# Nanobody substitutions at the strand surface of a Sulfurovum thioesterase-like protein

The nanobody covered a patch of β-strands and adjoining loops on its target, a fluoroacetyl-CoA-specific thioesterase-like domain-containing protein from Sulfurovum sp. On this surface, hydrophobic side chains lay among charged and polar ones.

Target sequence: MKCKKYNEIFKVQLDDCISDIDSTLPDVLGTYTIVKWMEIVSAKLINQELDNQRYISVGKEVNIEHLAMVKLGEELVFISEILEQNKKEVHFSIRAMFGEKEIARASHVRSIVPLKIVERMMR

Starting nanobody: QVQLQESGGGLVQSGGSLRLSCAASRNTEDIVIMGWYRQAPGNQRELVASITVLGSTYYVDSVKGRFTISRDIAENTVYLQMNSLNPEDTAVYYCKGIEISRGRRYDYWGKGTQVTVSS

Numbering runs sequentially along each chain and follows no antibody scheme. All structures and effects on binding were computed with a model rather than measured. Each variant was built on, and compared with, the working design, meaning the best one up to that point.

## Ile100 to Glu

Changing Ile100 to Glu in CDR3 sharply decreased predicted affinity. The isoleucine had packed against target Ile79 and Arg95, with its backbone hydrogen-bonded to target Lys5. The variant could not be placed reliably, but a carboxylate would plausibly be a poor partner for Ile79.

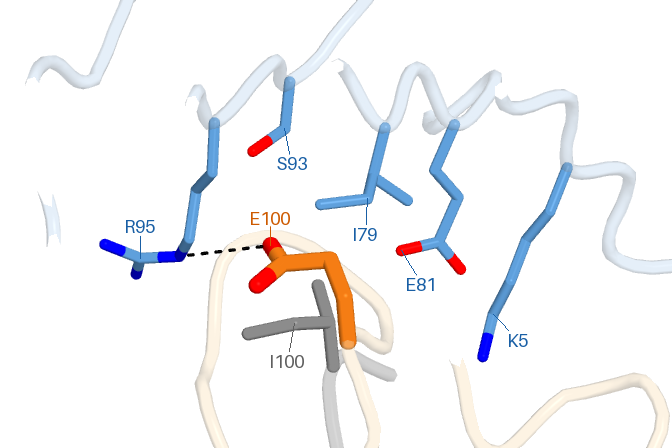
Ile100 to Glu near target Lys5, Ile79 and Arg95, with the old side chain gray, the new one orange and target residues blue. Each close-up shows one of several predicted models, with close polar atoms joined by dashes; the text counts only contacts that most of the models share.

## Ile100 to Arg

Ile100 to Arg was predicted to impair binding severely, and the binding geometry was again uncertain. Since both charges fared badly, the likely common cause was losing the branched hydrocarbon that rested on target Ile79 and Arg95.

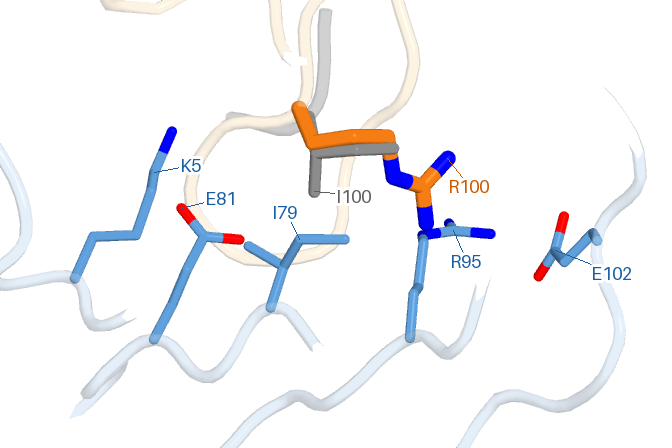
Ile100 to Arg, with the variant overlaid on the earlier pose near target Ile79, Glu81 and Arg95.

## Ile33 to Ser, Ile98 to Val and Arg105 to Lys

Combining Ile33 to Ser in CDR1 with Ile98 to Val and Arg105 to Lys in CDR3 left predicted affinity about the same. Ile33 had lain against target Met97 and Gly99, whereas serine hydrogen-bonded to the Gly99 backbone and touched Glu100. Valine preserved the packing of Ile98 on target Glu100. Lysine merely rested against target Glu102, lacking the arginine's salt bridge to it and hydrogen bond to the Glu100 backbone. Gains and losses may have cancelled, and the substitutions were not kept.

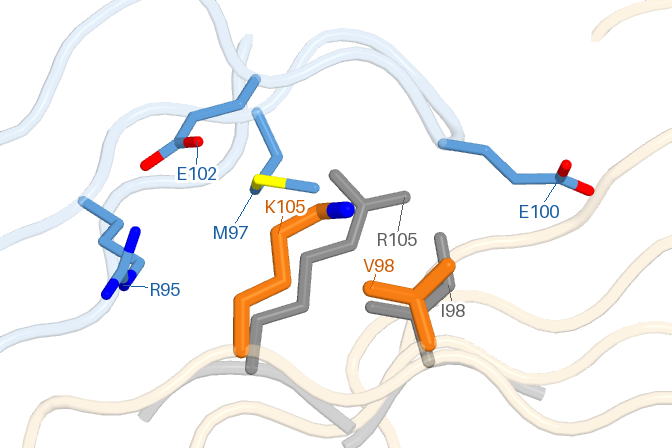
Arg105 to Lys and Ile98 to Val beside target Arg95, Met97, Glu100 and Glu102.

## Ser101 to Gly

The predicted effect of Ser101 to Gly in CDR3 was neutral. Either residue only grazed target Lys5 and Glu81, so the hydroxyl probably contributed little. Binder Tyr58 also lost contact with target Phe98, at no evident cost. Serine stayed.

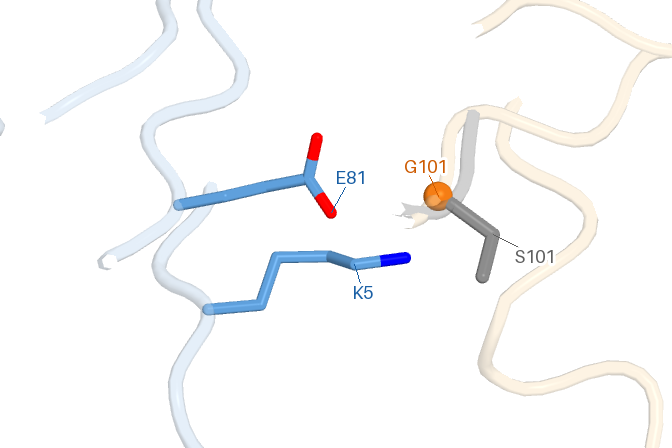
Ser101 to Gly near target Lys5 and Glu81.

## Ile33 to Asn

With Ile33 to Asn, predicted affinity hardly moved. Asparagine still touched target Gly99 but no longer Met97. Elsewhere, binder Asp30 gained a salt bridge to target Lys2, while binder Tyr37 and Tyr58 stopped packing against target Glu100 and Phe98, respectively. Position 33 seemed to tolerate polar residues, but the working design remained unchanged.

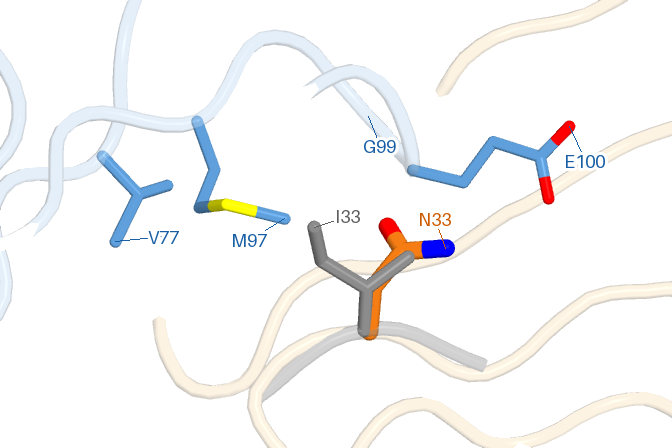
Ile33 to Asn among target Val77, Met97, Gly99 and Glu100.

## Asp30 to Tyr, Leu54 to Tyr and Arg102 to Ser

Together, Asp30 to Tyr in CDR1, Leu54 to Tyr in CDR2 and Arg102 to Ser in CDR3 had a strongly negative predicted effect. Asp30 had formed a salt bridge with target Lys5, and Leu54 had covered target Asn7, Glu8 and Ile9. Arg102 had hydrogen-bonded to the target's Met1 backbone and, through its own backbone, to Glu81. No dependable pose emerged. Lost charges or added bulk could have been responsible, and no single substitution could be blamed.

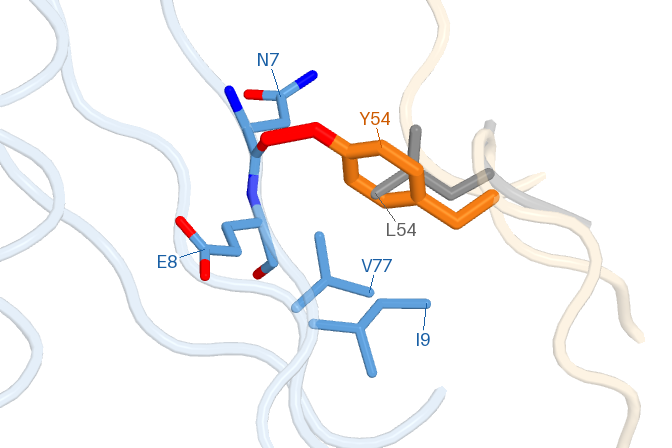
Leu54 to Tyr beside target Asn7, Glu8, Ile9 and Val77.

## Tyr58 to Ile

Tyr58 to Ile in CDR2 was predicted to improve binding. Both side chains packed against target Phe98, so the contacts did not explain the gain, though a compact hydrophobic group may have fitted more easily. This variant became the working design.

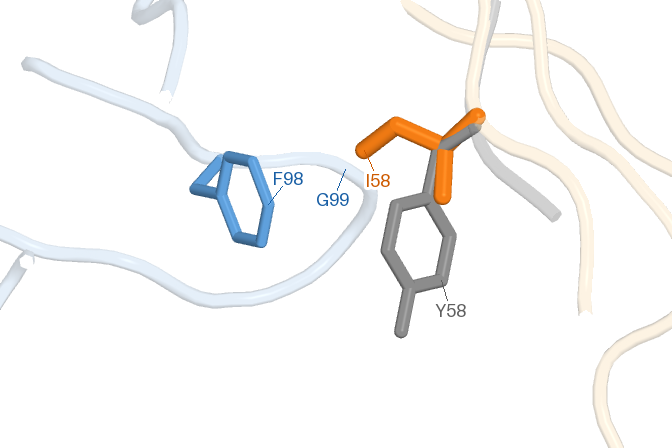
Tyr58 to Ile near target Phe98 and Gly99.

## Leu54 to Thr, Lys96 to Leu and Arg105 to Met

Predicted affinity increased when Leu54 to Thr in CDR2 was combined with Lys96 to Leu and Arg105 to Met in CDR3. Threonine replaced the leucine's packing with a hydrogen bond to target Asn7. Leu96 gave up the lysine's salt bridge to target Glu100 and lay against Gly99 and Glu100. Met105 exchanged the arginine's hydrogen bond to the target Glu100 backbone for packing across Arg95, Met97 and Glu102.

Other contacts shifted too: binder Val32 reached target Lys5, binder Ile33 left target Gly99 and met Val77, and binder Ile58 left target Phe98. Better nonpolar coverage may have outweighed the lost charge pairing, although the individual contributions were unresolved. All three substitutions were carried forward.

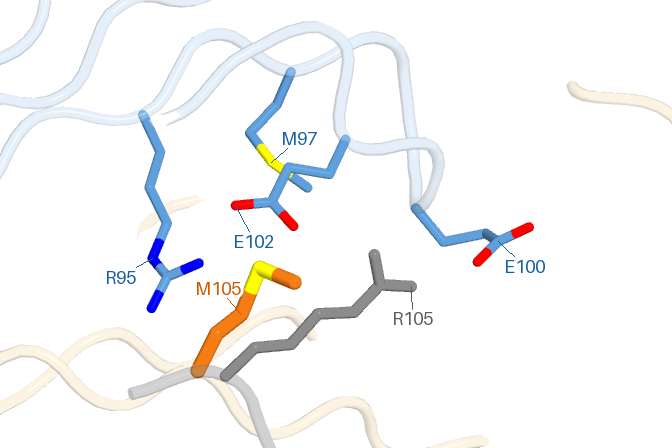
Arg105 to Met beside target Arg95, Met97, Glu100 and Glu102.

## Asp107 to Glu

Asp107 to Glu in CDR3 caused a large decrease in predicted affinity. Both acids sat close to target Glu100, which carries the same charge. The longer side chain may have worsened the repulsion, but the contacts alone did not account for so large a loss.

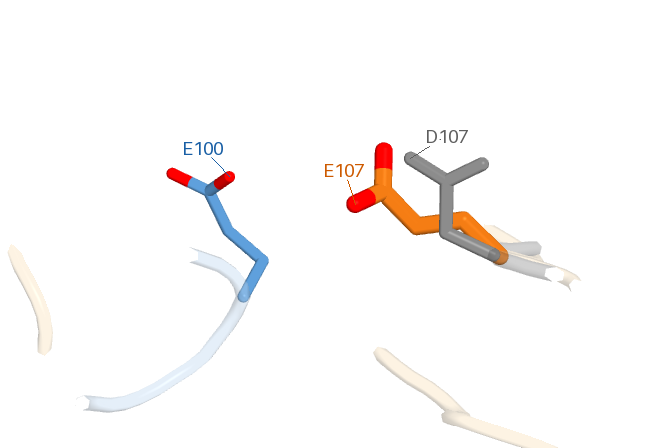
Asp107 to Glu near target Glu100.

## Arg102 to Asn

For Arg102 to Asn in CDR3, the predicted effect was strongly negative. The backbone hydrogen bond to target Glu81 survived, but the arginine's packing against target Cys3 disappeared, as did that of binder Leu96 against target Gly99. Asparagine was probably too short to reach the target's N-terminus.

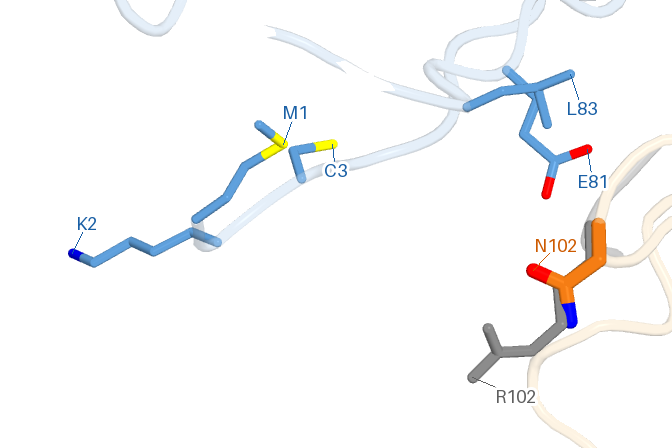
Arg102 to Asn near target Met1, Lys2, Cys3 and Glu81.

## Ser56 to Thr

Ser56 to Thr in CDR2 was predicted to impair binding greatly. In the working design the serine now rested on target Ile9, and threonine did likewise, leaving the loss without an obvious explanation.

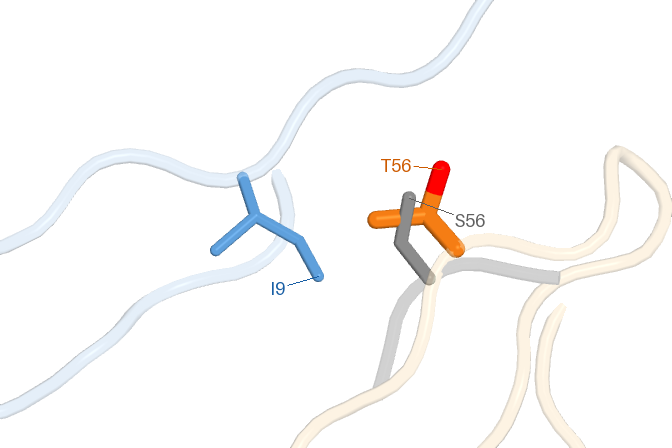
Ser56 to Thr beside target Ile9.

## Asp107 to Lys

Changing Asp107 to Lys in CDR3 increased predicted affinity. Where aspartate had faced a like charge, lysine formed a salt bridge with target Glu100, packed along it and hydrogen-bonded to its backbone. Taken with the glutamate variant, this suggested that charge complementarity mattered more than length alone. Lys107 joined the working design.

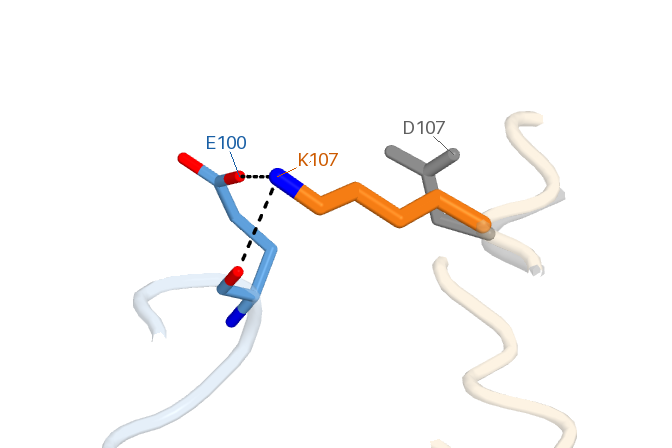
Asp107 to Lys near target Glu100.

## Ile98 to Asp

Predicted affinity decreased steeply with Ile98 to Asp in CDR3. The isoleucine had packed against target Met97 and Glu100, and the variant had no trustworthy pose. Aspartate presumably removed hydrophobic contact while bringing a negative charge near that glutamate. Valine, tolerated earlier in a combination, had remained nonpolar.

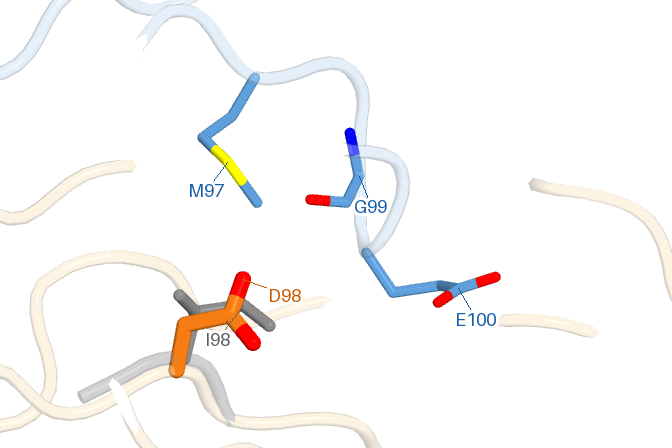
Ile98 to Asp, with the variant overlaid on the earlier pose near target Met97, Gly99 and Glu100.

## Gly103 to Tyr

Gly103 to Tyr in CDR3 had a negative predicted effect. The glycine backbone had hydrogen-bonded to target Glu81 and Arg95. Tyrosine kept the Arg95 bond and packed against target Leu83, but lost the Glu81 bond. Binder Arg102 also traded its hydrogen bond to the target Met1 backbone for contact with Cys3. The ring may have disturbed a loop shape that glycine allowed, and glycine was retained.

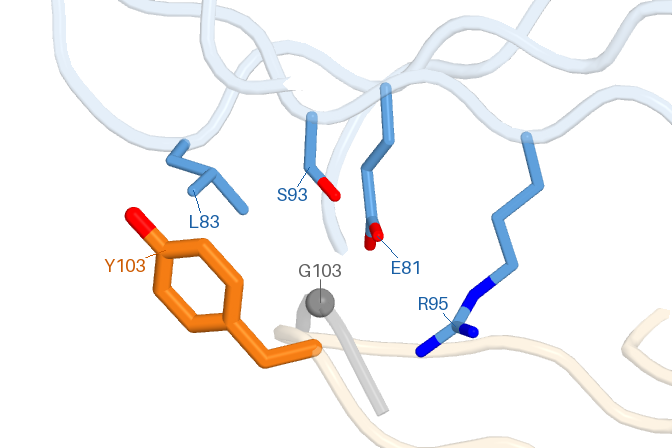
Gly103 to Tyr among target Glu81, Leu83, Ser93 and Arg95.

## Ile58 to Ser

Ile58 to Ser in CDR2 was predicted to impair binding substantially. By then the isoleucine lay against target Ile9 and Glu75, whereas serine made no persistent contact. Binder Leu47 also lost its packing on target Phe98 and Gly99, and binder Thr52 its hydrogen bond to target Asn7. Serine was probably too small to support this side of the interface.

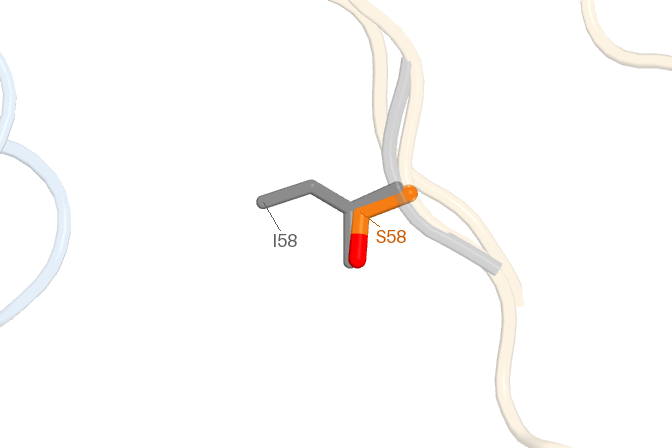
Ile58 to Ser, with the old binder overlaid on the new pose and no target residue near enough to be drawn.

## The resulting design

The best design carried Tyr58 to Ile, Leu54 to Thr, Lys96 to Leu, Arg105 to Met and Asp107 to Lys. Its interface was modelled with confidence, and its predicted affinity was far higher than at the start.

Final nanobody: QVQLQESGGGLVQSGGSLRLSCAASRNTEDIVIMGWYRQAPGNQRELVASITVTGSTIYVDSVKGRFTISRDIAENTVYLQMNSLNPEDTAVYYCLGIEISRGRMYKYWGKGTQVTVSS

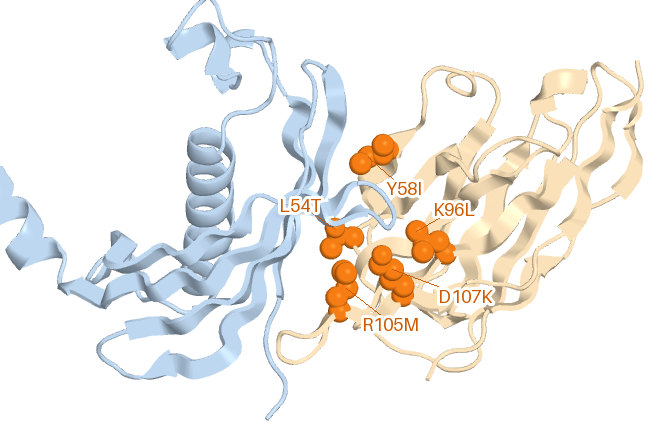
The whole final complex, with the target pale blue, the binder pale orange and side chains that differ from the start as orange spheres.

## What this target wants from a binder

The predictions favored branched hydrophobic side chains at three binder positions: Ile100 on target Ile79 and Arg95, Ile98 on target Met97 and Glu100, and Ile58 on target Ile9 and Glu75. They also favored a positive charge at binder position 107, paired with target Glu100. Binder Thr54, Leu96 and Met105 were favored as a set, combining a hydrogen bond to target Asn7 with packing around Met97 and Glu100.

Elsewhere in the binder, the modelled preference was for a long Arg102 reaching the target's N-terminus, Gly103 close to target Glu81 and Arg95, and a small Ser56 beside target Ile9. Positions 33 and 101 appeared more forgiving. The predictions argued against either charge at binder position 100, acids at 98 or 107, serine at 58, threonine at 56, a shorter side chain at 102 and a bulky ring at 103.